A loop proline, cradled by histidine, asparagine and tryptophan in the starting nanobody, was the most distinctive residue of the site on protease synthase and sporulation protein PAI 2. Beside its loop lay helical surfaces rich in arginine and glutamate. All structures, and all judgments of whether a mutation helped, harmed or preserved binding, were computed rather than measured.

Target sequence: MFVPASFAETDTAKLHEFMRRYSFAVLTTHGADGLTANHLPLLLDAEAGPRGRLFGHMARANPQWRQAGGEALAVFSGPHTYVSPTWYEEEGTVPTWNYVAVHAYGRFQIVEDDDELLEILRRSVATYESTMPAPWSFDDSAASVRGQLKAIVGFHVEITRLEGKWKLNQNHPERRRRRVAEELESRDDADSVAIAELMRQSLE

Starting nanobody: QVQLQESGGGLVQAGGSLRLSCVASGRTSGLGSMVWFRQAPGKERKFVAAIIFGFLKYAESVKGRFTISRDNAKNTVHLQMNSLKPEDTAVYYCHSQDYRESKNYWGKGTQVTVSS

Here is the predicted structure of the unmutated complex.
């Protein structure tokens, strides 16, 4: 990812928190057939290795798992919004986008063990069901549940590099940044409000 | 088997504070989350705050007023509730899922009443 110094976020704990918050990511892999990308929930084990480890599953019919053994890129996208130069009330300014994102690079590996695959599924269910008023869980004691594991492939991404970009007008004077935050706060769309909140935090 | 026990509820005036605790006992090693819900009379149970595999989530209605925290040495999760409003009146439940056994556990709840 192209990350100018003024937009760089390098705090691993902050990057990990972001990845957990925006966990529905794009997994990009490469192989003999070229590039492949899929939208998948990617869970983070922050304690596995120095930068953490991603884990997830996909349908066996999804051919992306055949590209295992190579490098993967996981893209975690947060809020983003357009910034009009008219909001600066100054000449010689240009339009831009403010946004936040994390890239995780690592080795893409398949999970072969059924018990490990089942743990991946249970952790996924526990993560996304925990905020439901009547959380669902599945019973893995039945032989039919283990038979259904044959339709899916589990995987890890052993993270080797993390990159964070918090592009929030940091390269502009405080006056411009405050005017942009005010305009975004007034817009009532979720992404504009979220970027304005992040801009306010970066000014303090 | 896991048992969850809430404590710290009570009657408080609007603008006041309470601290709830949820103590987990039994086979707690498979618990990946500790979640606070609340249920007002005649209403559906609603999410309040959670620690889910180490990250924090809050319902929008409590952001900035409530803080969830964990004391791992005591298998205890706390909910610090500040700037309480009459709308916060409810029975507060602690929930956890044992992801290794795929089982949901609920506490019996603790009453919080906020008077004007």
């Amino acid at each position: 990812m192209f990350v100018p110094a003024s937009f760089a976020e390098t705090d691993t704990a902050k990057l990990h928190e972001f990845m957990r918050r925006y966990s529905f990511a794009v997994l990009t892999t490469h192989g003999a057939d070229g590039l492949t990308a899929n939208h998948l929930p990617l869970l983070l084990d922050a304690e596995a290795g120095p930068r953490g480890r991603l884990f997830g599953h996909m349908a066996r019919a999804n051919p992306q798992w055949r590209q295992a053994g190579g490098e993967a890129l996981a893209v975690f996208s947060g809020p983003h919004t357009y910034v009009s130069p008219t909001w600066y009330e100054e000449e010689g300014t240009v339009p831009t986008w403010n946004y936040v994102a994390v890239h995780a690079y690592g080795r893409f590996q398949i999970v072969e063990d059924d018990d490990e695959l089942l743990e991946i599924l249970r952790r996924s269910v526990a993560t996304y069901e925990s905020t439901m008023p009547a959380p669902w869980s599945f019973d893995d004691s039945a032989a039919s549940v283990r038979g259904q594991l044959k339709a899916i492939v589990g995987f890890h991404v052993e993270i080797t590099r993390l990159e964070g970009k918090w592009k929030l007008n940091q390269n502009h004077p405080e006056r411009r940044r405050r005017r942009v935050a005010e305009e975004l706060e007034s817009r009532d769309d979720a992404d504009s409000v979220a970027i304005a909140e992040l801009m306010r935090q970066s000014l303090e | 088997q896991v048992q969850l026990q809430e404590s710290g509820g009570g009657l408080v005036q609007a603008g006041g504070s309470l601290r709830l605790s949820c103590v987990a006992s039994g086979r707690t090693s498979g618990l990946g989350s500790m979640v606070w819900f609340r249920q007002a009379p005649g209403k559906e149970r609603k999410f309040v705050a959670a620690i889910i595999f180490g990250f924090l989530k809050y319902a929008e209605s409590v952001k900035g007023r409530f803080t969830i925290s964990r004391d791992n040495a005591k298998n205890t999760v706390h909910l610090q509730m500040n700037s309480l409003k009459p709308e916060d009146t409810a029975v507060y439940y602690c929930h956890s899922q044992d992801y290794r056994e795929s089982k949901n556990y609920w506490g019996k709840g603790t009453q919080v009443t906020v008077s004007s």

Residues were numbered sequentially along each chain, without an antibody numbering scheme. The proline was target P135, and the starting nanobody served as the first lead.

With Y99R in the binder's CDR3, predicted binding was far poorer than that of the current lead. The tyrosine had rested against target E119, R122 and R123, whereas the variant could not be docked with confidence. Arginine probably suffered from losing the ring and bringing positive charge near the target's arginines.

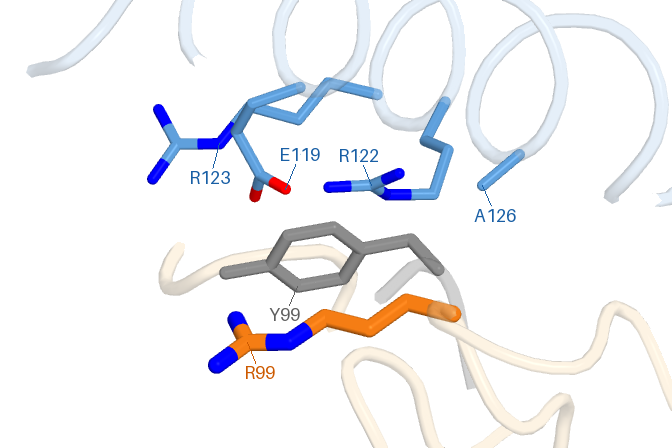
Y99R beside target E119, R122, R123 and A126, with the old side chain in gray, the new one in orange and target residues in blue. These views use one predicted model apiece and draw its polar contacts as dashes; some don't hold up in repeat predictions, and the text doesn't count them.

The CDR1 mutation S33D was expected to decrease binding sharply. The serine had hydrogen-bonded to target S130, and no reliable complex emerged with aspartate. A charged group may have been costly to bury here.

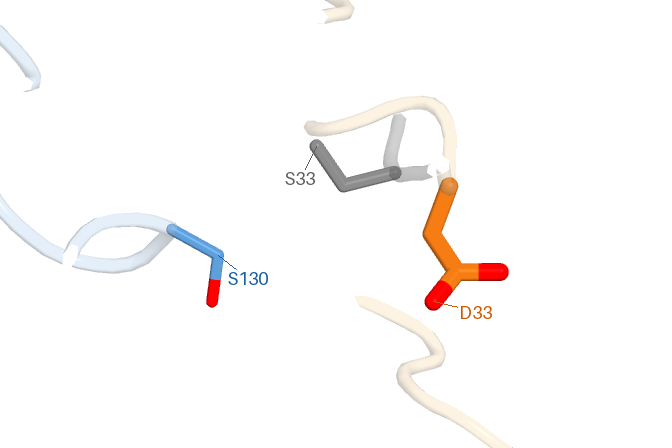
S33D with target S130.

The variant carrying S102I in CDR3 was predicted to underperform the current lead by a wide margin. The serine had lain against target F138 while its backbone hydrogen-bonded to target S137. The variant's placement was uncertain, perhaps because a branched, nonpolar side chain disturbed this close approach.

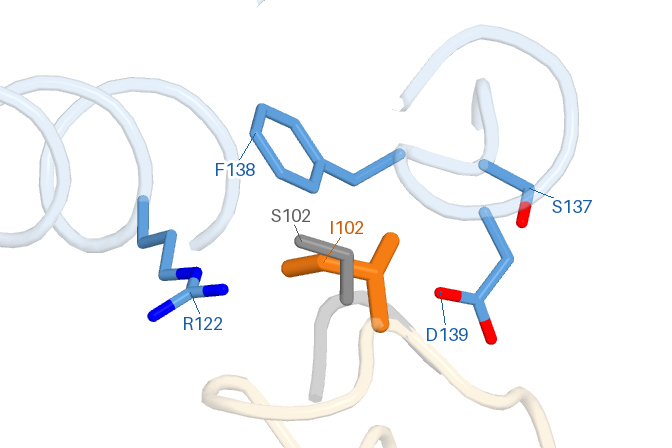
S102I near target R122, S137, F138 and D139.

When S102Y was made instead, modelled binding was also much poorer. No trustworthy arrangement replaced the serine's contacts with target S137 and F138, again suggesting little room for a bulky, largely hydrophobic group.

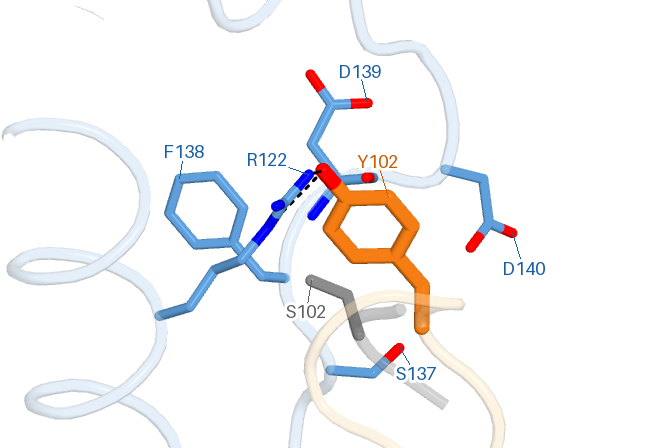
S102Y near target R122, S137, F138, D139 and D140.

For Y99I, binding was expected to fall far below that of the current lead. The model gave no dependable counterpart to the tyrosine's packing on target E119, R122 and R123. Since isoleucine is uncharged, repulsion could not explain both results at this position. A flat ring able to lie along these long side chains seemed the likelier requirement.

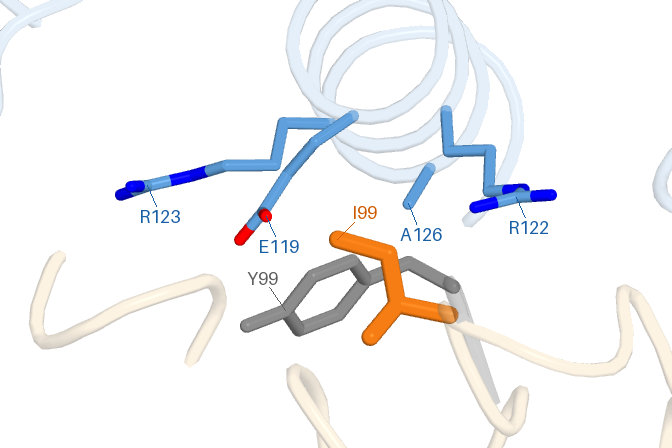
Y99I beside target E119, R122, R123 and A126.

The binder carrying S102N roughly matched the current lead in predicted binding and was not retained. Asparagine packed against target S137 and F138, exchanging the serine's bond to S137 for one to the F138 backbone. Binder K57 gained contact with target T131, and binder Y99 a hydrogen bond to target E119, but binder Q97 and N104 lost bonds to the target loop's backbone. A modest polar side chain thus appeared tolerable.

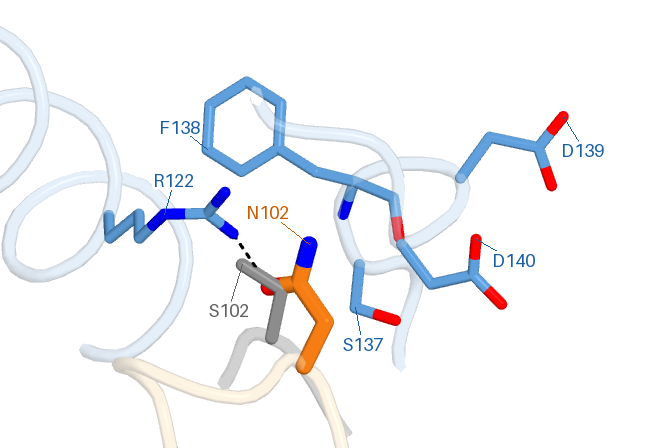
S102N near target R122, S137, F138, D139 and D140.

With N104S in CDR3, binding was likely to be comparable, and the lead was unchanged. The asparagine had packed on target P135 and hydrogen-bonded to its backbone and to target S137. The shorter serine made no lasting contact, and binder W106 also left the proline. Either these interactions were dispensable or the same gains at binder K57 and Y99 offset them.

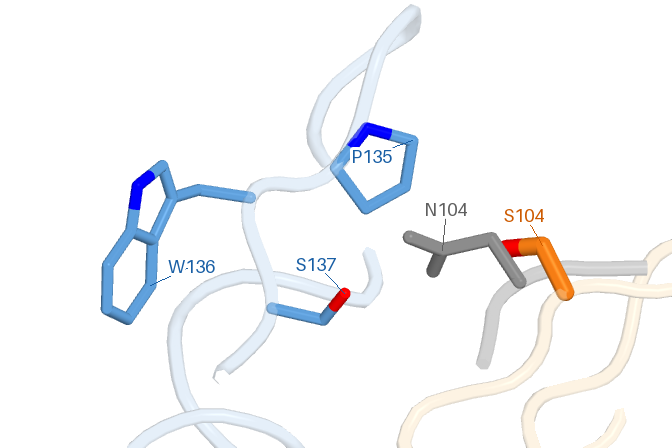
N104S with target P135, W136 and S137.

The S33L variant was expected to stay level with the current lead and was set aside. Leucine gave up the hydrogen bond to target S130 and leaned on target A126, with the same surrounding shifts as in S102N. Nonpolar contact could apparently stand in for the serine's bond.

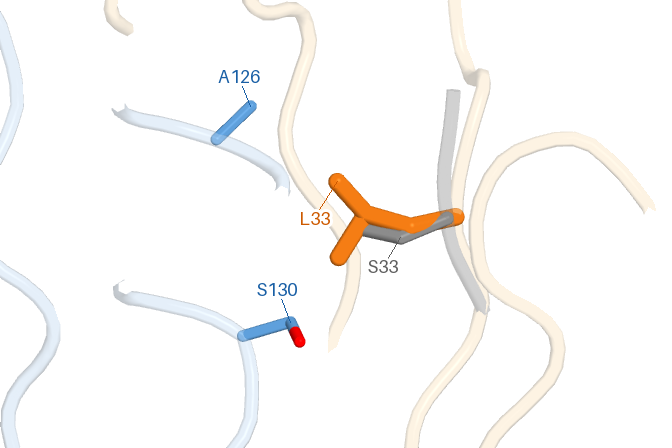
S33L with target A126 and S130.

The variant carrying S33I outperformed the current lead in predicted binding and replaced it. Isoleucine also lacked the hydrogen bond, but touched both target A126 and S130. Binder Y99 reached target A126 as binder F53 left it, while binder Q97 and S102 lost their bonds to target W136 and S137, respectively. The gains of binder K57 on target T131 and binder Y99 on target E119 recurred, but had also accompanied neutral variants. Branching near the backbone may have let isoleucine fit these small helical residues better than leucine did.

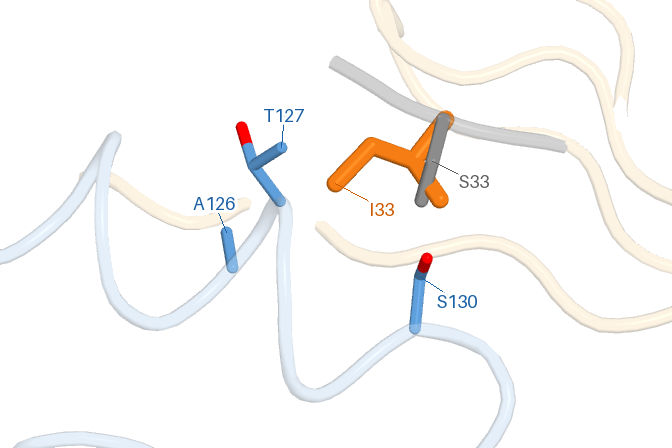
S33I with target A126, T127 and S130.

When the CDR2 mutation F53L was added to the S33I lead, modelled binding was poorer. Leucine kept the phenylalanine's contact with target R123 but lost its backbone hydrogen bond to target R20, and binder F55 parted from target E17. The ring may have helped seat CDR2 against the target.

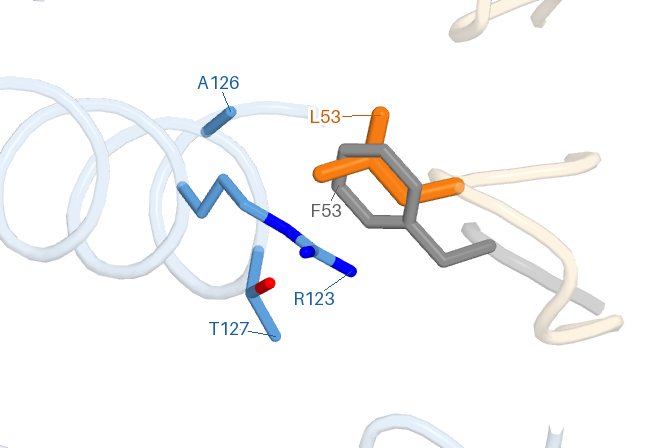
F53L with target R123, A126 and T127.

For F55L, also in CDR2, binding was expected to increase, and this variant became the current lead. The phenylalanine had contacted target E17, R20 and R21, of which leucine kept the arginines. The backbone of binder L56 gained a hydrogen bond to target R21, binder F53 regained target T127, and binder K63 no longer sat close to the like-charged target R21. The smaller side chain plausibly let the loop settle more favorably.

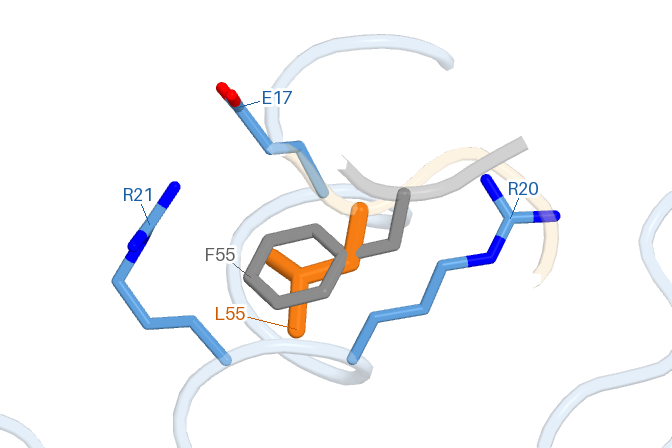
F55L with target E17, R20 and R21.

The binder carrying G54S+L55N was predicted to underperform the S33I+F55L lead badly. Serine, like glycine, only grazed target R20, while asparagine kept R20 but lost the leucine's contact with target R21. The bond from binder L56 to that arginine disappeared, and binder K63 returned to its vicinity. Reduced backbone freedom, lost nonpolar packing or both could have been responsible, as neither mutation was tested alone.

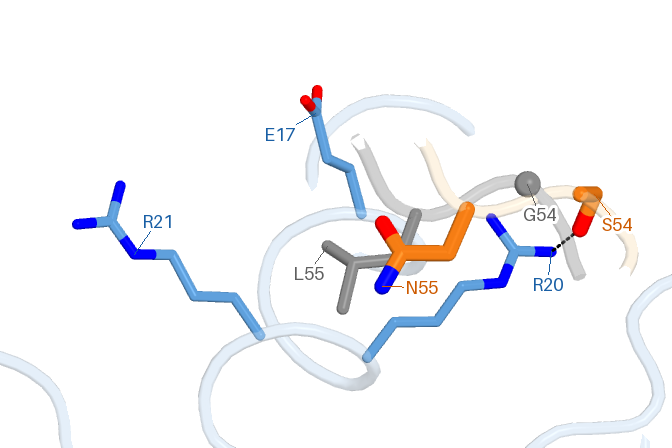
G54S+L55N near target E17, R20 and R21.

With F53Y, binding was likely to be poorer than that of the current lead. Tyrosine preserved the backbone bond to target R20 and the packing on target R123, but lost target T127. In CDR3, binder Y99 lost contact with target A126, and binder R100 with target E119. Together with F53L, this suggested a close fit to phenylalanine that accommodated neither an added hydroxyl nor an aliphatic replacement.

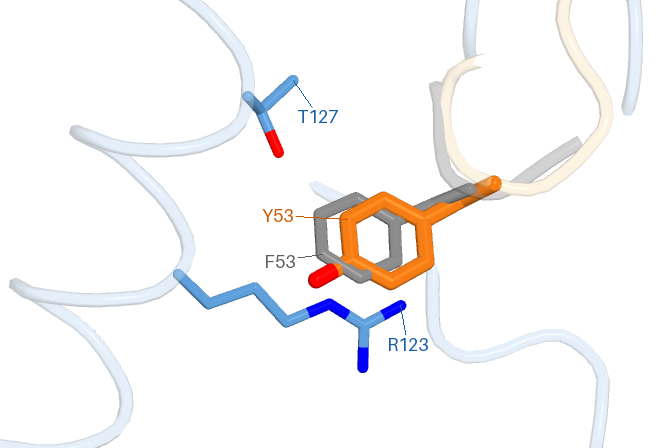
F53Y with target R123 and T127.

The CDR3 mutation E101K was expected to leave binding about level and was not kept. Neither glutamate nor lysine engaged the target persistently, consistent with the indifference to charge reversal.

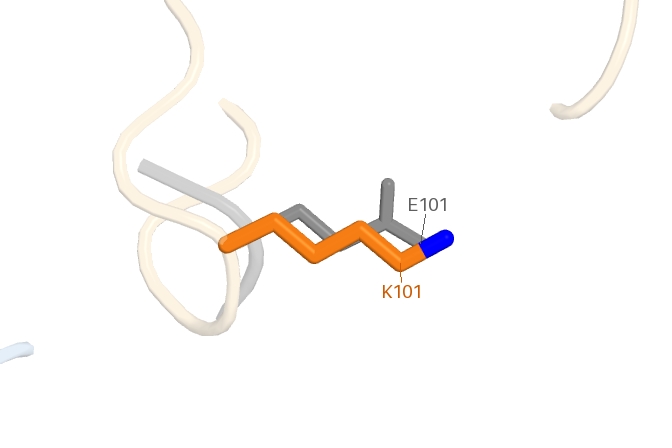
E101K, with no target residue close enough to be drawn.

The variant carrying E101D+S102G outperformed the current lead in predicted binding and succeeded it. Aspartate only brushed target R122, which the glutamate had not steadily contacted. In the lead, the serine had bonded to the target F138 backbone, whereas glycine restored a backbone bond to target S137. Binder Q97 and N104 regained hydrogen bonds to the backbone of target W136 and P135, respectively, and binder R45 packed on target P133. In exchange, binder I33 lost target S130, binder F53 lost target T127, and binder Y99 lost its bond to target E119. Glycine may have let CDR3 follow the target loop more closely, but the two mutations could not be credited separately.

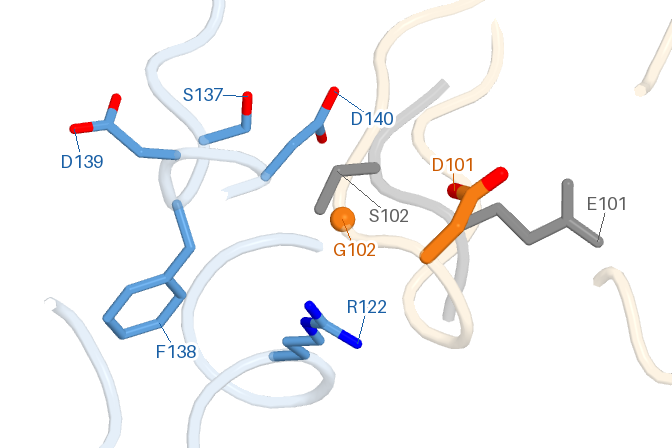
E101D+S102G near target R122, S137, F138, D139 and D140.

The best design overall was S33I+F55L+E101D+S102G. Its predicted binding was far better than that of the starting nanobody, although the modelled interface was only moderately confident.

Final sequence: QVQLQESGGGLVQAGGSLRLSCVASGRTSGLGIMVWFRQAPGKERKFVAAIIFGLLKYAESVKGRFTISRDNAKNTVHLQMNSLKPEDTAVYYCHSQDYRDGKNYWGKGTQVTVSS

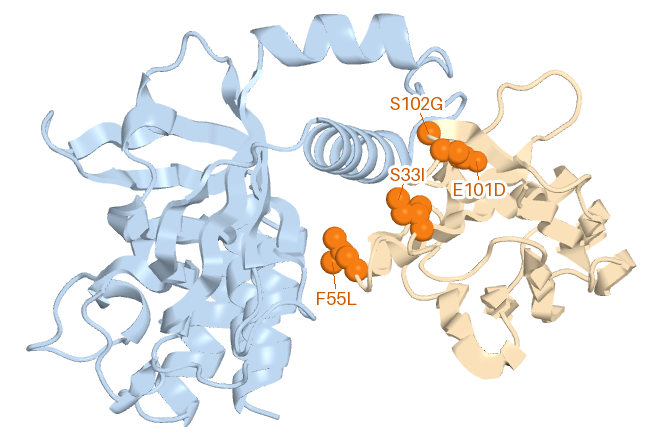
The final complex, with the target in pale blue, the binder in pale orange and side chains that differ from the start as orange spheres.

Taken together, the predictions favored tyrosine at binder position 99 against target E119, R122 and R123, and isoleucine at 33 against target A126. In CDR2 they favored phenylalanine at 53 and leucine at 55, with backbone hydrogen bonds to target R20 and R21. Along the target loop they favored a small or modest polar residue at binder position 102, with glycine beside D101 faring best, while positions 101 and 104 each tolerated substitution. Binder F37, R45, F47, H95, Q97 and W106 covered the target stretch from T131 to S137 but were never varied. The predictions argued against aspartate at binder position 33, arginine or isoleucine at 99, bulky hydrophobic residues at 102, leucine or tyrosine at 53, and serine at 54 combined with asparagine at 55.